Researcher: The target is 50S ribosomal protein L29 from Bacillota.

Target sequence: MGGYESMKMSDLEQKLQQLREELEELEEERTIVLGQTGLHLPGSTVKKYEAEINHIKKQIETVENLLNEKGSN

Starting nanobody, numbered sequentially along the chain: EVQLQASGGGLVQPGGSLRLSCAASGITGVIRLMSWYRQAPGKQREVVATITSRGLQLYQDSVEGRFTISRDMAKNTVYLQMNSLKPEDTAVYFCNAVTFGGGVEWYWGQGTQVTVSS

Backbone model:
Amino acid sequence: MGGYESMKMSDLEQKLQQLREELEELEEERTIVLGQTGLHLPGSTVKKYEAEINHIKKQIETVENLLNEKGSN
Amino acid sequence: EVQLQASGGGLVQPGGSLRLSCAASGITGVIRLMSWYRQAPGKQREVVATITSRGLQLYQDSVEGRFTISRDMAKNTVYLQMNSLKPEDTAVYFCNAVTFGGGVEWYWGQGTQVTVSS
């Protein structure tokens, strides 16, 4: 969870922006790395990118849900 | 302006070692990956090793186990430790950095010559 539940709305909004930027950059990094023809690319490398991307996506979902809850009250 | 300065090349006997350095200056964002490429005469430039800001290290098969890429994040510097050098490692070695921030930007350093010969 990363301690998001105790954060203010403004801090959550800033964190959400940071997470979205990081997701976009990580997806681009993955594309560049997997496109470097000639490097040995173990299956673990592909899985590591997928795991990191999914982790960020879950954090985004958590922060979005918390912002929605706080805005409802 | 971003500049990459590569150094550490030289002449070495087979089985010897060299350590290349590449310092990046003028960076206003995060360097997401840095790589070493090499080009032997008459051959295409090829990627040798890549390191990402998250610490992932990748190598071409011919150098894996002999070369180690590493970085110093505080200095924006990437290193290539080359052990057990072979004549086929002879090439000009170039460093490369990729940044994100309004688009993907690729930066190349000047090459440093590595010669492995008896």

Modeller: All structures and outcomes here are computed predictions, judged at the interface, rather than measurements.

Researcher: The first step mutates the binder from L to W at position 58 and F to Y at position 100. In CDR2, L58 rests against target L39, L41 and T45; in CDR3, F100 lies along target E25, E28, E29 and I32.

Modeller: Predicted affinity decreases sharply, and no reliable pose emerges. Tryptophan may crowd the site, but either mutation could be responsible.

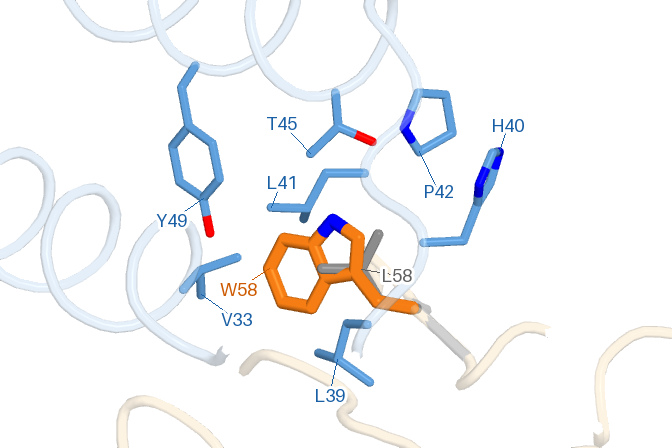
L to W at position 58, overlaid on the earlier pose near target L39, L41 and T45, with the old side chain gray, the new one orange and target residues blue. In every panel, a dashed line is a polar contact in that particular model; some don't hold up in repeat predictions, and the text doesn't count them.

Researcher: What about R to Y at position 32, S to K at 35 and T to N at 50? Binder R32, in CDR1, forms salt bridges with target E22, E25 and E29, while S35 and T50 hydrogen-bond to target Q36.

Modeller: This scores far below the starting design, with no trustworthy placement. Disturbing the charge pairs and the small polar partners of Q36 together may be too much.

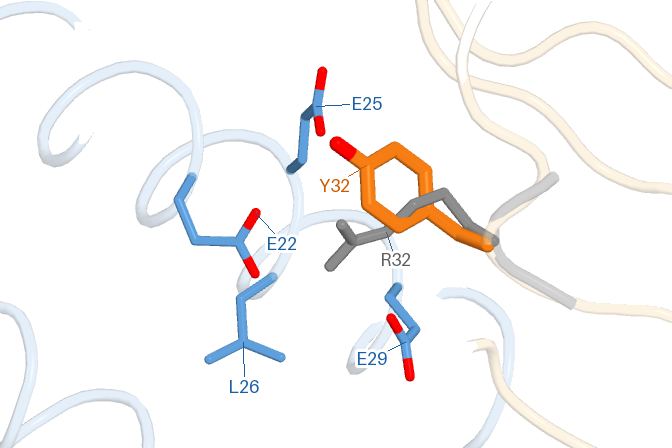
R to Y at position 32, overlaid on the earlier pose beside target E22, E25 and E29.

Researcher: Take F to L at position 100 and V to T at 104. Both CDR3 residues touch target E28 and I32.

Modeller: The pair is predicted to be tolerated, with no real change, so the starting design remains the current lead. L100 keeps the glutamate contacts but loses target I32, and T104 only grazes the surface. The contacts don't explain why less packing costs nothing.

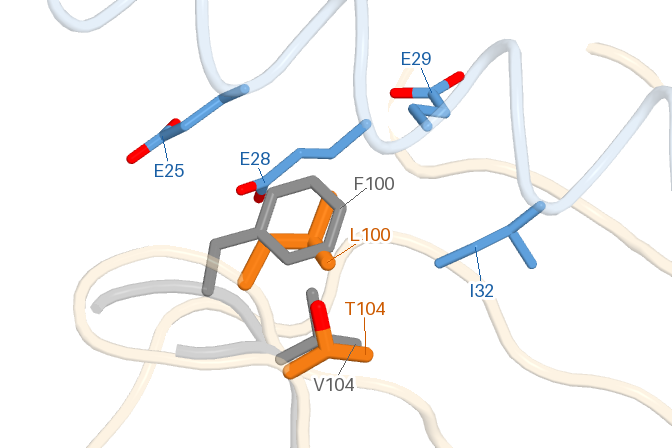
F to L at position 100 and V to T at 104, with target E25, E28, E29 and I32.

Researcher: Now R to K at position 32, S to I at 35 and L to H at 56. The first two engage the target's glutamates and Q36 respectively; L56, in CDR2, leans on target T45 and Y49.

Modeller: These are predicted to weaken binding, and the pose is uncertain. Lysine keeps the charge, but isoleucine has no hydroxyl for Q36, which may matter.

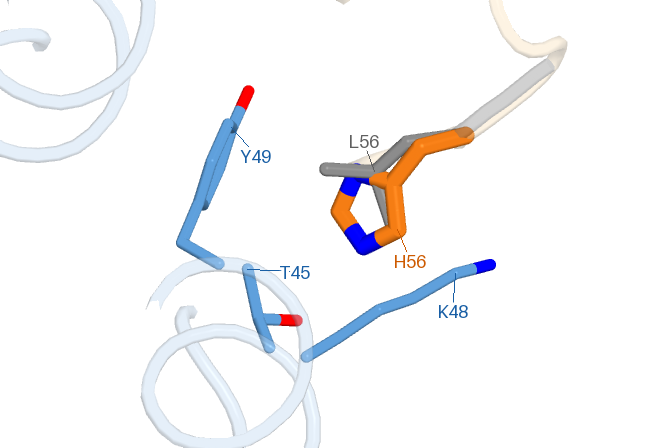
L to H at position 56, overlaid on the earlier pose near target T45, K48 and Y49.

Researcher: How about L to D at position 58 and Y to D at 59? L58 covers target L39 and L41, and Y59 makes a backbone-to-backbone hydrogen bond with target H40.

Modeller: The combination is predicted to be very damaging, leaving no dependable pose. A carboxylate against leucines would shed water without gaining a partner, a plausible cause.

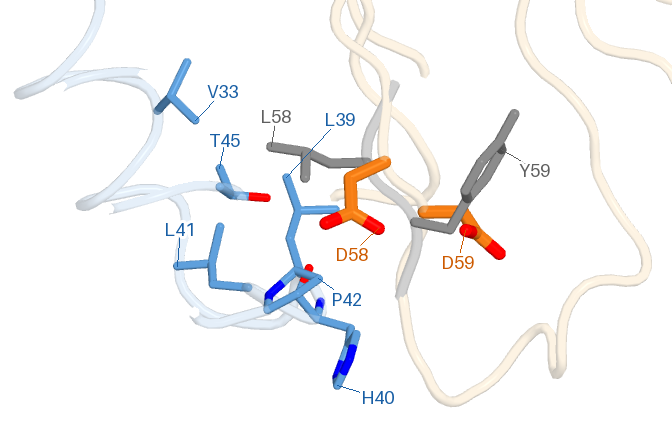
L to D at position 58 and Y to D at 59, overlaid on the earlier pose beside target L39, H40 and L41.

Researcher: Consider R to Y at position 32 with F to Y at 100, replacing residues that both contact target E25 and E29.

Modeller: Predicted affinity decreases. Y32 lies against target E25, E28 and I32 without salt bridges, Y100 finds no stable contact, and binder T50 stops packing against Q36. One ring may be displacing the other.

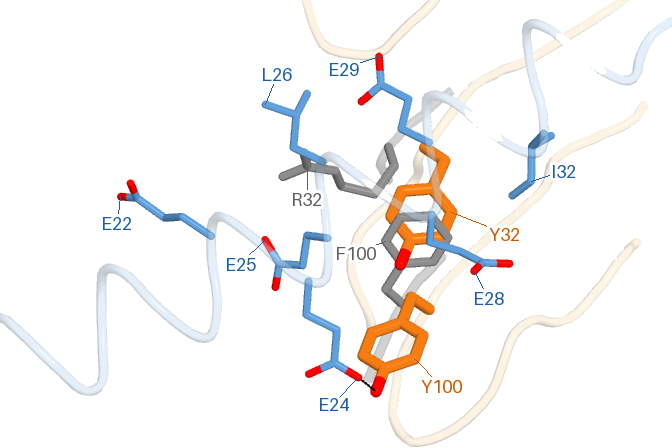
R to Y at position 32 and F to Y at 100, with target E25, E28, E29 and I32.

Researcher: And L to Q at position 58 alone, where leucine meets target L39, L41 and T45?

Modeller: It scores below the current lead. Glutamine only brushes those residues, and binder S35 loses its hydrogen bond to Q36. This patch seems to need a nonpolar partner, which may also steady neighbouring contacts.

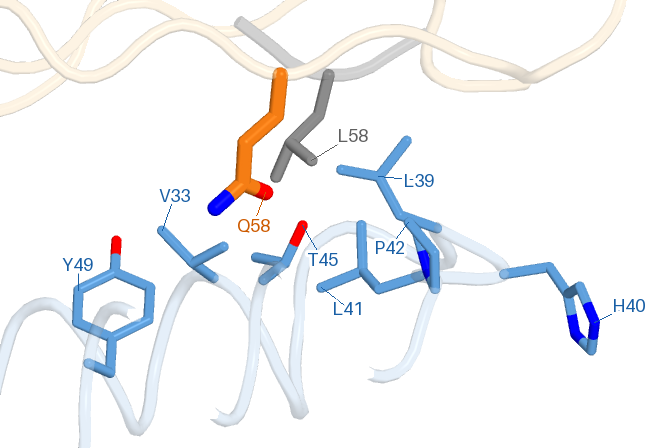
L to Q at position 58, facing target L39, L41 and T45.

Researcher: What does G to K at position 101 do? This CDR3 glycine has no consistent target contact.

Modeller: Predicted affinity is essentially unchanged, and the mutation isn't kept. Lysine finds no partner either, so its charge probably adds little. Binder L56 and L58 lose contact with target T45 without evident cost.

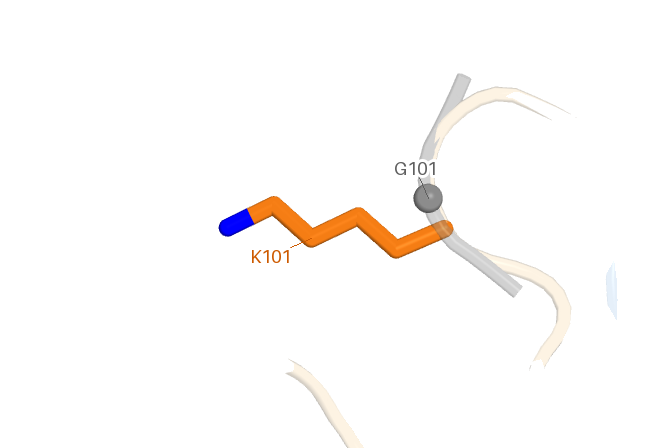
G to K at position 101, with no target residue close enough to draw.

Researcher: Next is L to T at position 56 with V to T at 104. L56 touches target T45 and Y49; V104 touches target E28 and I32.

Modeller: Together they are predicted to strengthen binding, and this becomes the current lead. Both threonines make only glancing contact. Target E29 gains packing from binder L33 and a hydrogen bond from S53, while losing packing from T52. A small shift in seating may explain the gain, though neither mutation is isolated.

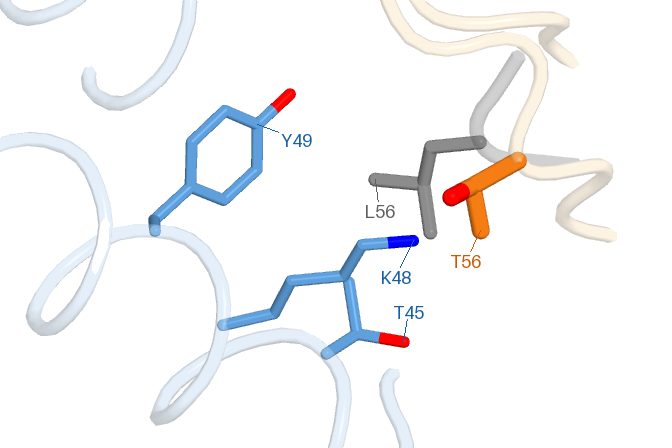
L to T at position 56, near target T45, K48 and Y49.

Researcher: From there, take R to N at position 54, L to Q at 58 and F to N at 100. R54, in CDR2, forms salt bridges with target E22 and E52; L58 covers the target's leucines, and F100 its E25 to I32 stretch.

Modeller: Predicted affinity drops steeply, with no convincing pose. Q58 is already unfavorable alone, and removing a positive charge and an aromatic ring may compound that.

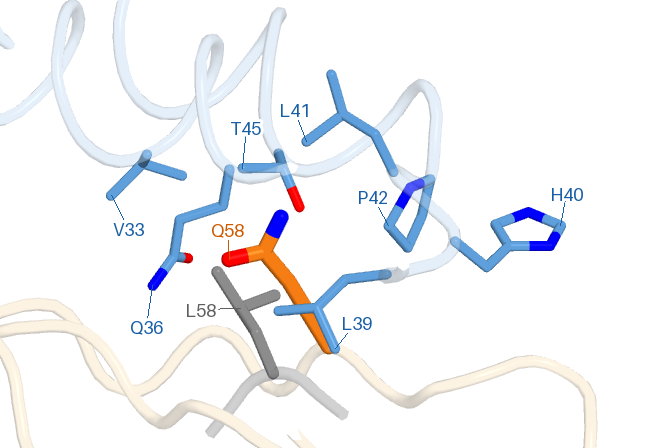
L to Q at position 58, beside target L39, L41 and T45.

Researcher: What about T to L at position 50 and T to A at 56? T50 packs against and hydrogen-bonds to target Q36; T56 skims target T45 and K48.

Modeller: This scores far below the current lead. A56 has no lasting contact, and L50 sits against target V33, T37 and L39 instead. Q36 also loses its hydrogen bonds to binder S35 and Y37 and its packing with V47. The bulkier leucine probably disrupts that whole network.

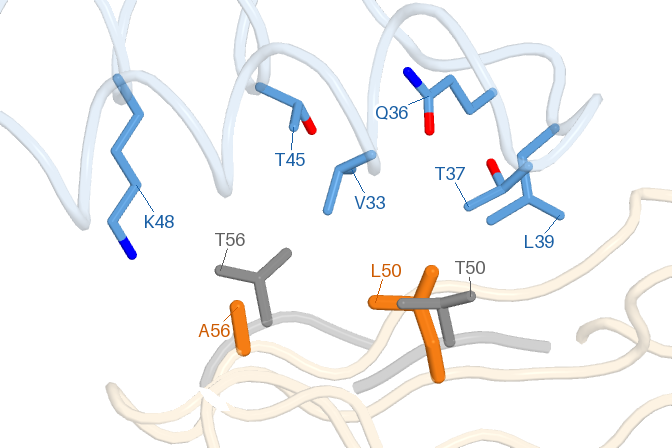
T to L at position 50 and T to A at 56, with target V33, Q36, L39 and T45.

Researcher: Now L to I at position 33, L to V at 58 and Y to N at 59. Binder L33, in CDR1, contacts target E29, I32 and V33; L58 meets target L39, L41 and T45; Y59 bonds to the backbone of H40.

Modeller: The set scores level with the current lead and isn't adopted. I33 loses target V33 and V58 loses T45, while binder T52 replaces S53 in hydrogen-bonding to E29. N59 keeps the H40 bond, as suits a backbone interaction. Gains and losses may cancel.

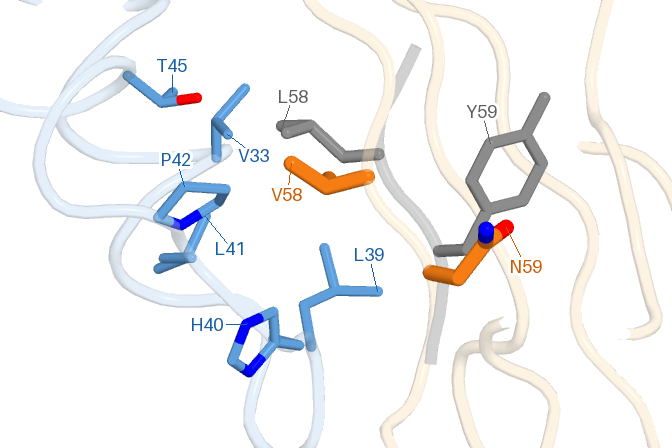
L to V at position 58 and Y to N at 59, along target L39, H40 and L41.

Researcher: And F to L at position 100 by itself? The ring spans target E25, E28, E29 and I32.

Modeller: That is predicted to weaken binding. Leucine again misses I32, and the hydrogen bonds from binder Y37 to Q36 and S53 to E29 disappear. The ring's reach seems useful here, although the earlier neutral pairing suggests that depends on context.

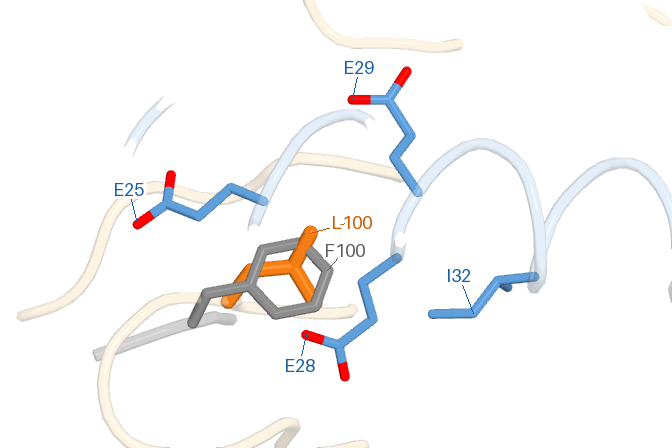
F to L at position 100, against target E25, E28, E29 and I32.

Researcher: What of L to I at position 58, against target L39, L41 and T45?

Modeller: Predicted affinity decreases. Isoleucine touches the same residues, so the contacts offer no explanation. Branching nearer the backbone may fit less comfortably.

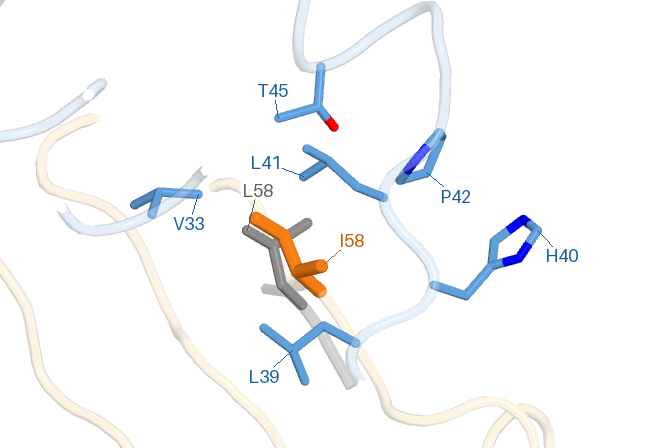
L to I at position 58, next to target L39, L41 and T45.

Researcher: Take S to H at position 35, R to K at 54 and F to H at 100. The old residues engage target Q36, E22 and E52, and the E25 to I32 stretch, respectively.

Modeller: The trio is predicted to be damaging. H35 only grazes Q36, K54 hardly reaches E52, and H100 retains just E25. Binder T104 gains a hydrogen bond to target E28, apparently too little compensation.

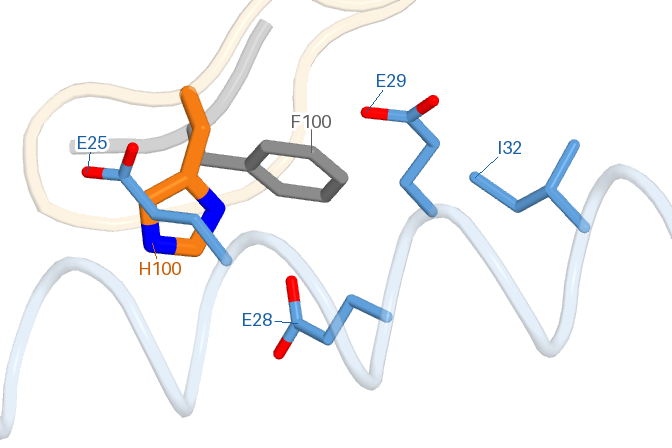
F to H at position 100, with target E25, E28, E29 and I32.

Researcher: Then L to K at position 33, S to H at 35 and T to R at 52? Binder L33 rests on target E29, I32 and V33, S35 bonds to Q36, and T52 lightly touches target E29, V33 and Y49.

Modeller: They are predicted to weaken binding greatly, and no credible pose results. Despite the nearby glutamates, long charged side chains probably suit the nonpolar surface of target I32 and V33 poorly.

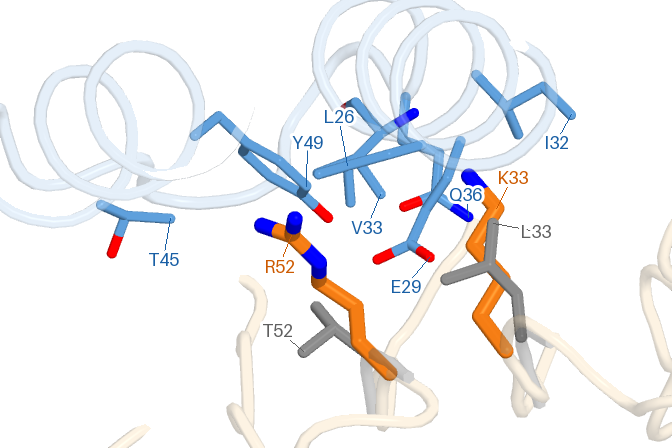
L to K at position 33 and T to R at 52, overlaid on the earlier pose near target E29, I32 and V33.

Researcher: What about L to I at position 33 alone, where leucine contacts target E29, I32 and V33?

Modeller: It is predicted to be advantageous and joins T56 and T104 in the current lead. Isoleucine keeps the same partners, and binder S53 loses its bond to E29. The contacts don't account for the gain; a snugger fit is one possibility.

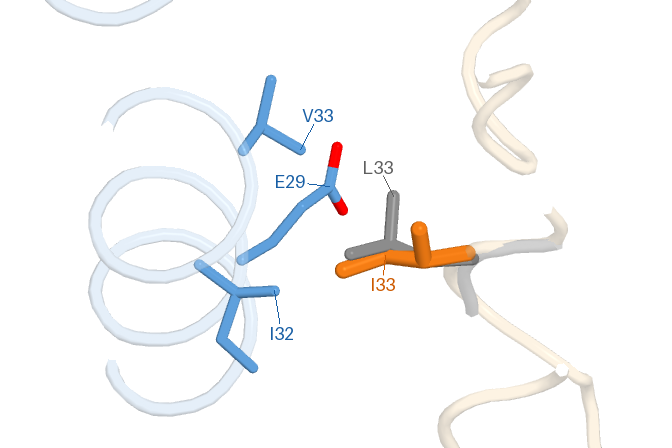
L to I at position 33, facing target E29, I32 and V33.

Researcher: Now I to R at position 33, L to V at 58 and Y to R at 59. These touch target E29, I32 and V33, the L39 and L41 patch, and the H40 backbone, respectively.

Modeller: Predicted affinity falls heavily, without a reliable pose. V58 appears earlier in a tolerated set, so the arginines are likelier causes, perhaps by burying charge at position 33.

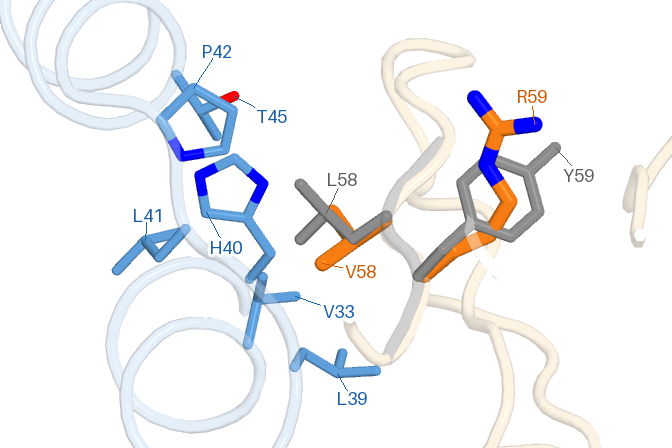
L to V at position 58 and Y to R at 59, overlaid on the earlier pose beside target L39, H40 and L41.

Researcher: Consider R to D at position 32, F to L at 100 and G to K at 101. In the current lead, R32 forms salt bridges with target E25 and E29, F100 spans target E25 to I32, and G101 skims E25.

Modeller: This scores above the current lead and replaces it. D32 sits near the like charge of E29, L100 loses target I32, and K101 merely brushes E25. However, binder R54 gains a salt bridge to E29, which may offset those drawbacks. L100 alone is unfavorable and K101 neutral in earlier designs, so no single mutation can take the credit.

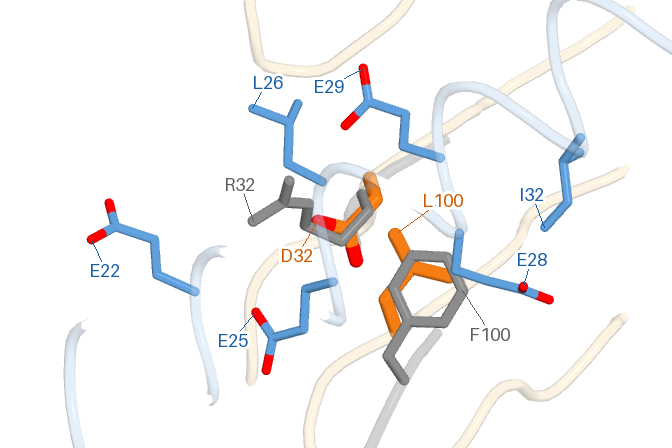
F to L at position 100 and R to D at 32, with target E25, E28, E29 and I32.

Researcher: Which design is best overall?

Modeller: That one, carrying D32, I33, T56, L100, K101 and T104. It scores far above the starting design, with a confidently predicted interface.

Final sequence: EVQLQASGGGLVQPGGSLRLSCAASGITGVIDIMSWYRQAPGKQREVVATITSRGTQLYQDSVEGRFTISRDMAKNTVYLQMNSLKPEDTAVYFCNAVTLKGGTEWYWGQGTQVTVSS

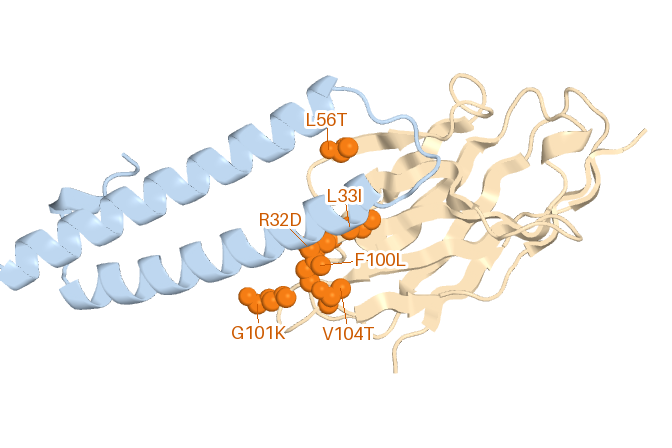
The whole final complex, with the target pale blue, the binder pale orange and side chains that differ from the start as orange spheres.

Researcher: What does this target want from a binder?

Modeller: The predictions favor small hydroxyl side chains at binder positions 35 and 50, hydrogen-bonding to target Q36 alongside framework Y37, with V47 packed nearby. They favor leucine at 58 against target L39 and L41, and a backbone bond from position 59 to H40.

On the target's helix, they favor isoleucine at binder position 33 against I32 and V33, with W106 also covering I32. Arginine at 54 pairs with target E29 and E52, a nonpolar residue at 100 lies along the glutamates, and T104 bonds to E28. Binder position 32 need not be positive, at least alongside L100 and K101.

They disfavor polar replacements at 58, and even isoleucine there. Bulkier residues at 35 or 50, charges at 33 and more polar residues at 100 also look best avoided, though that evidence comes only from combined mutations.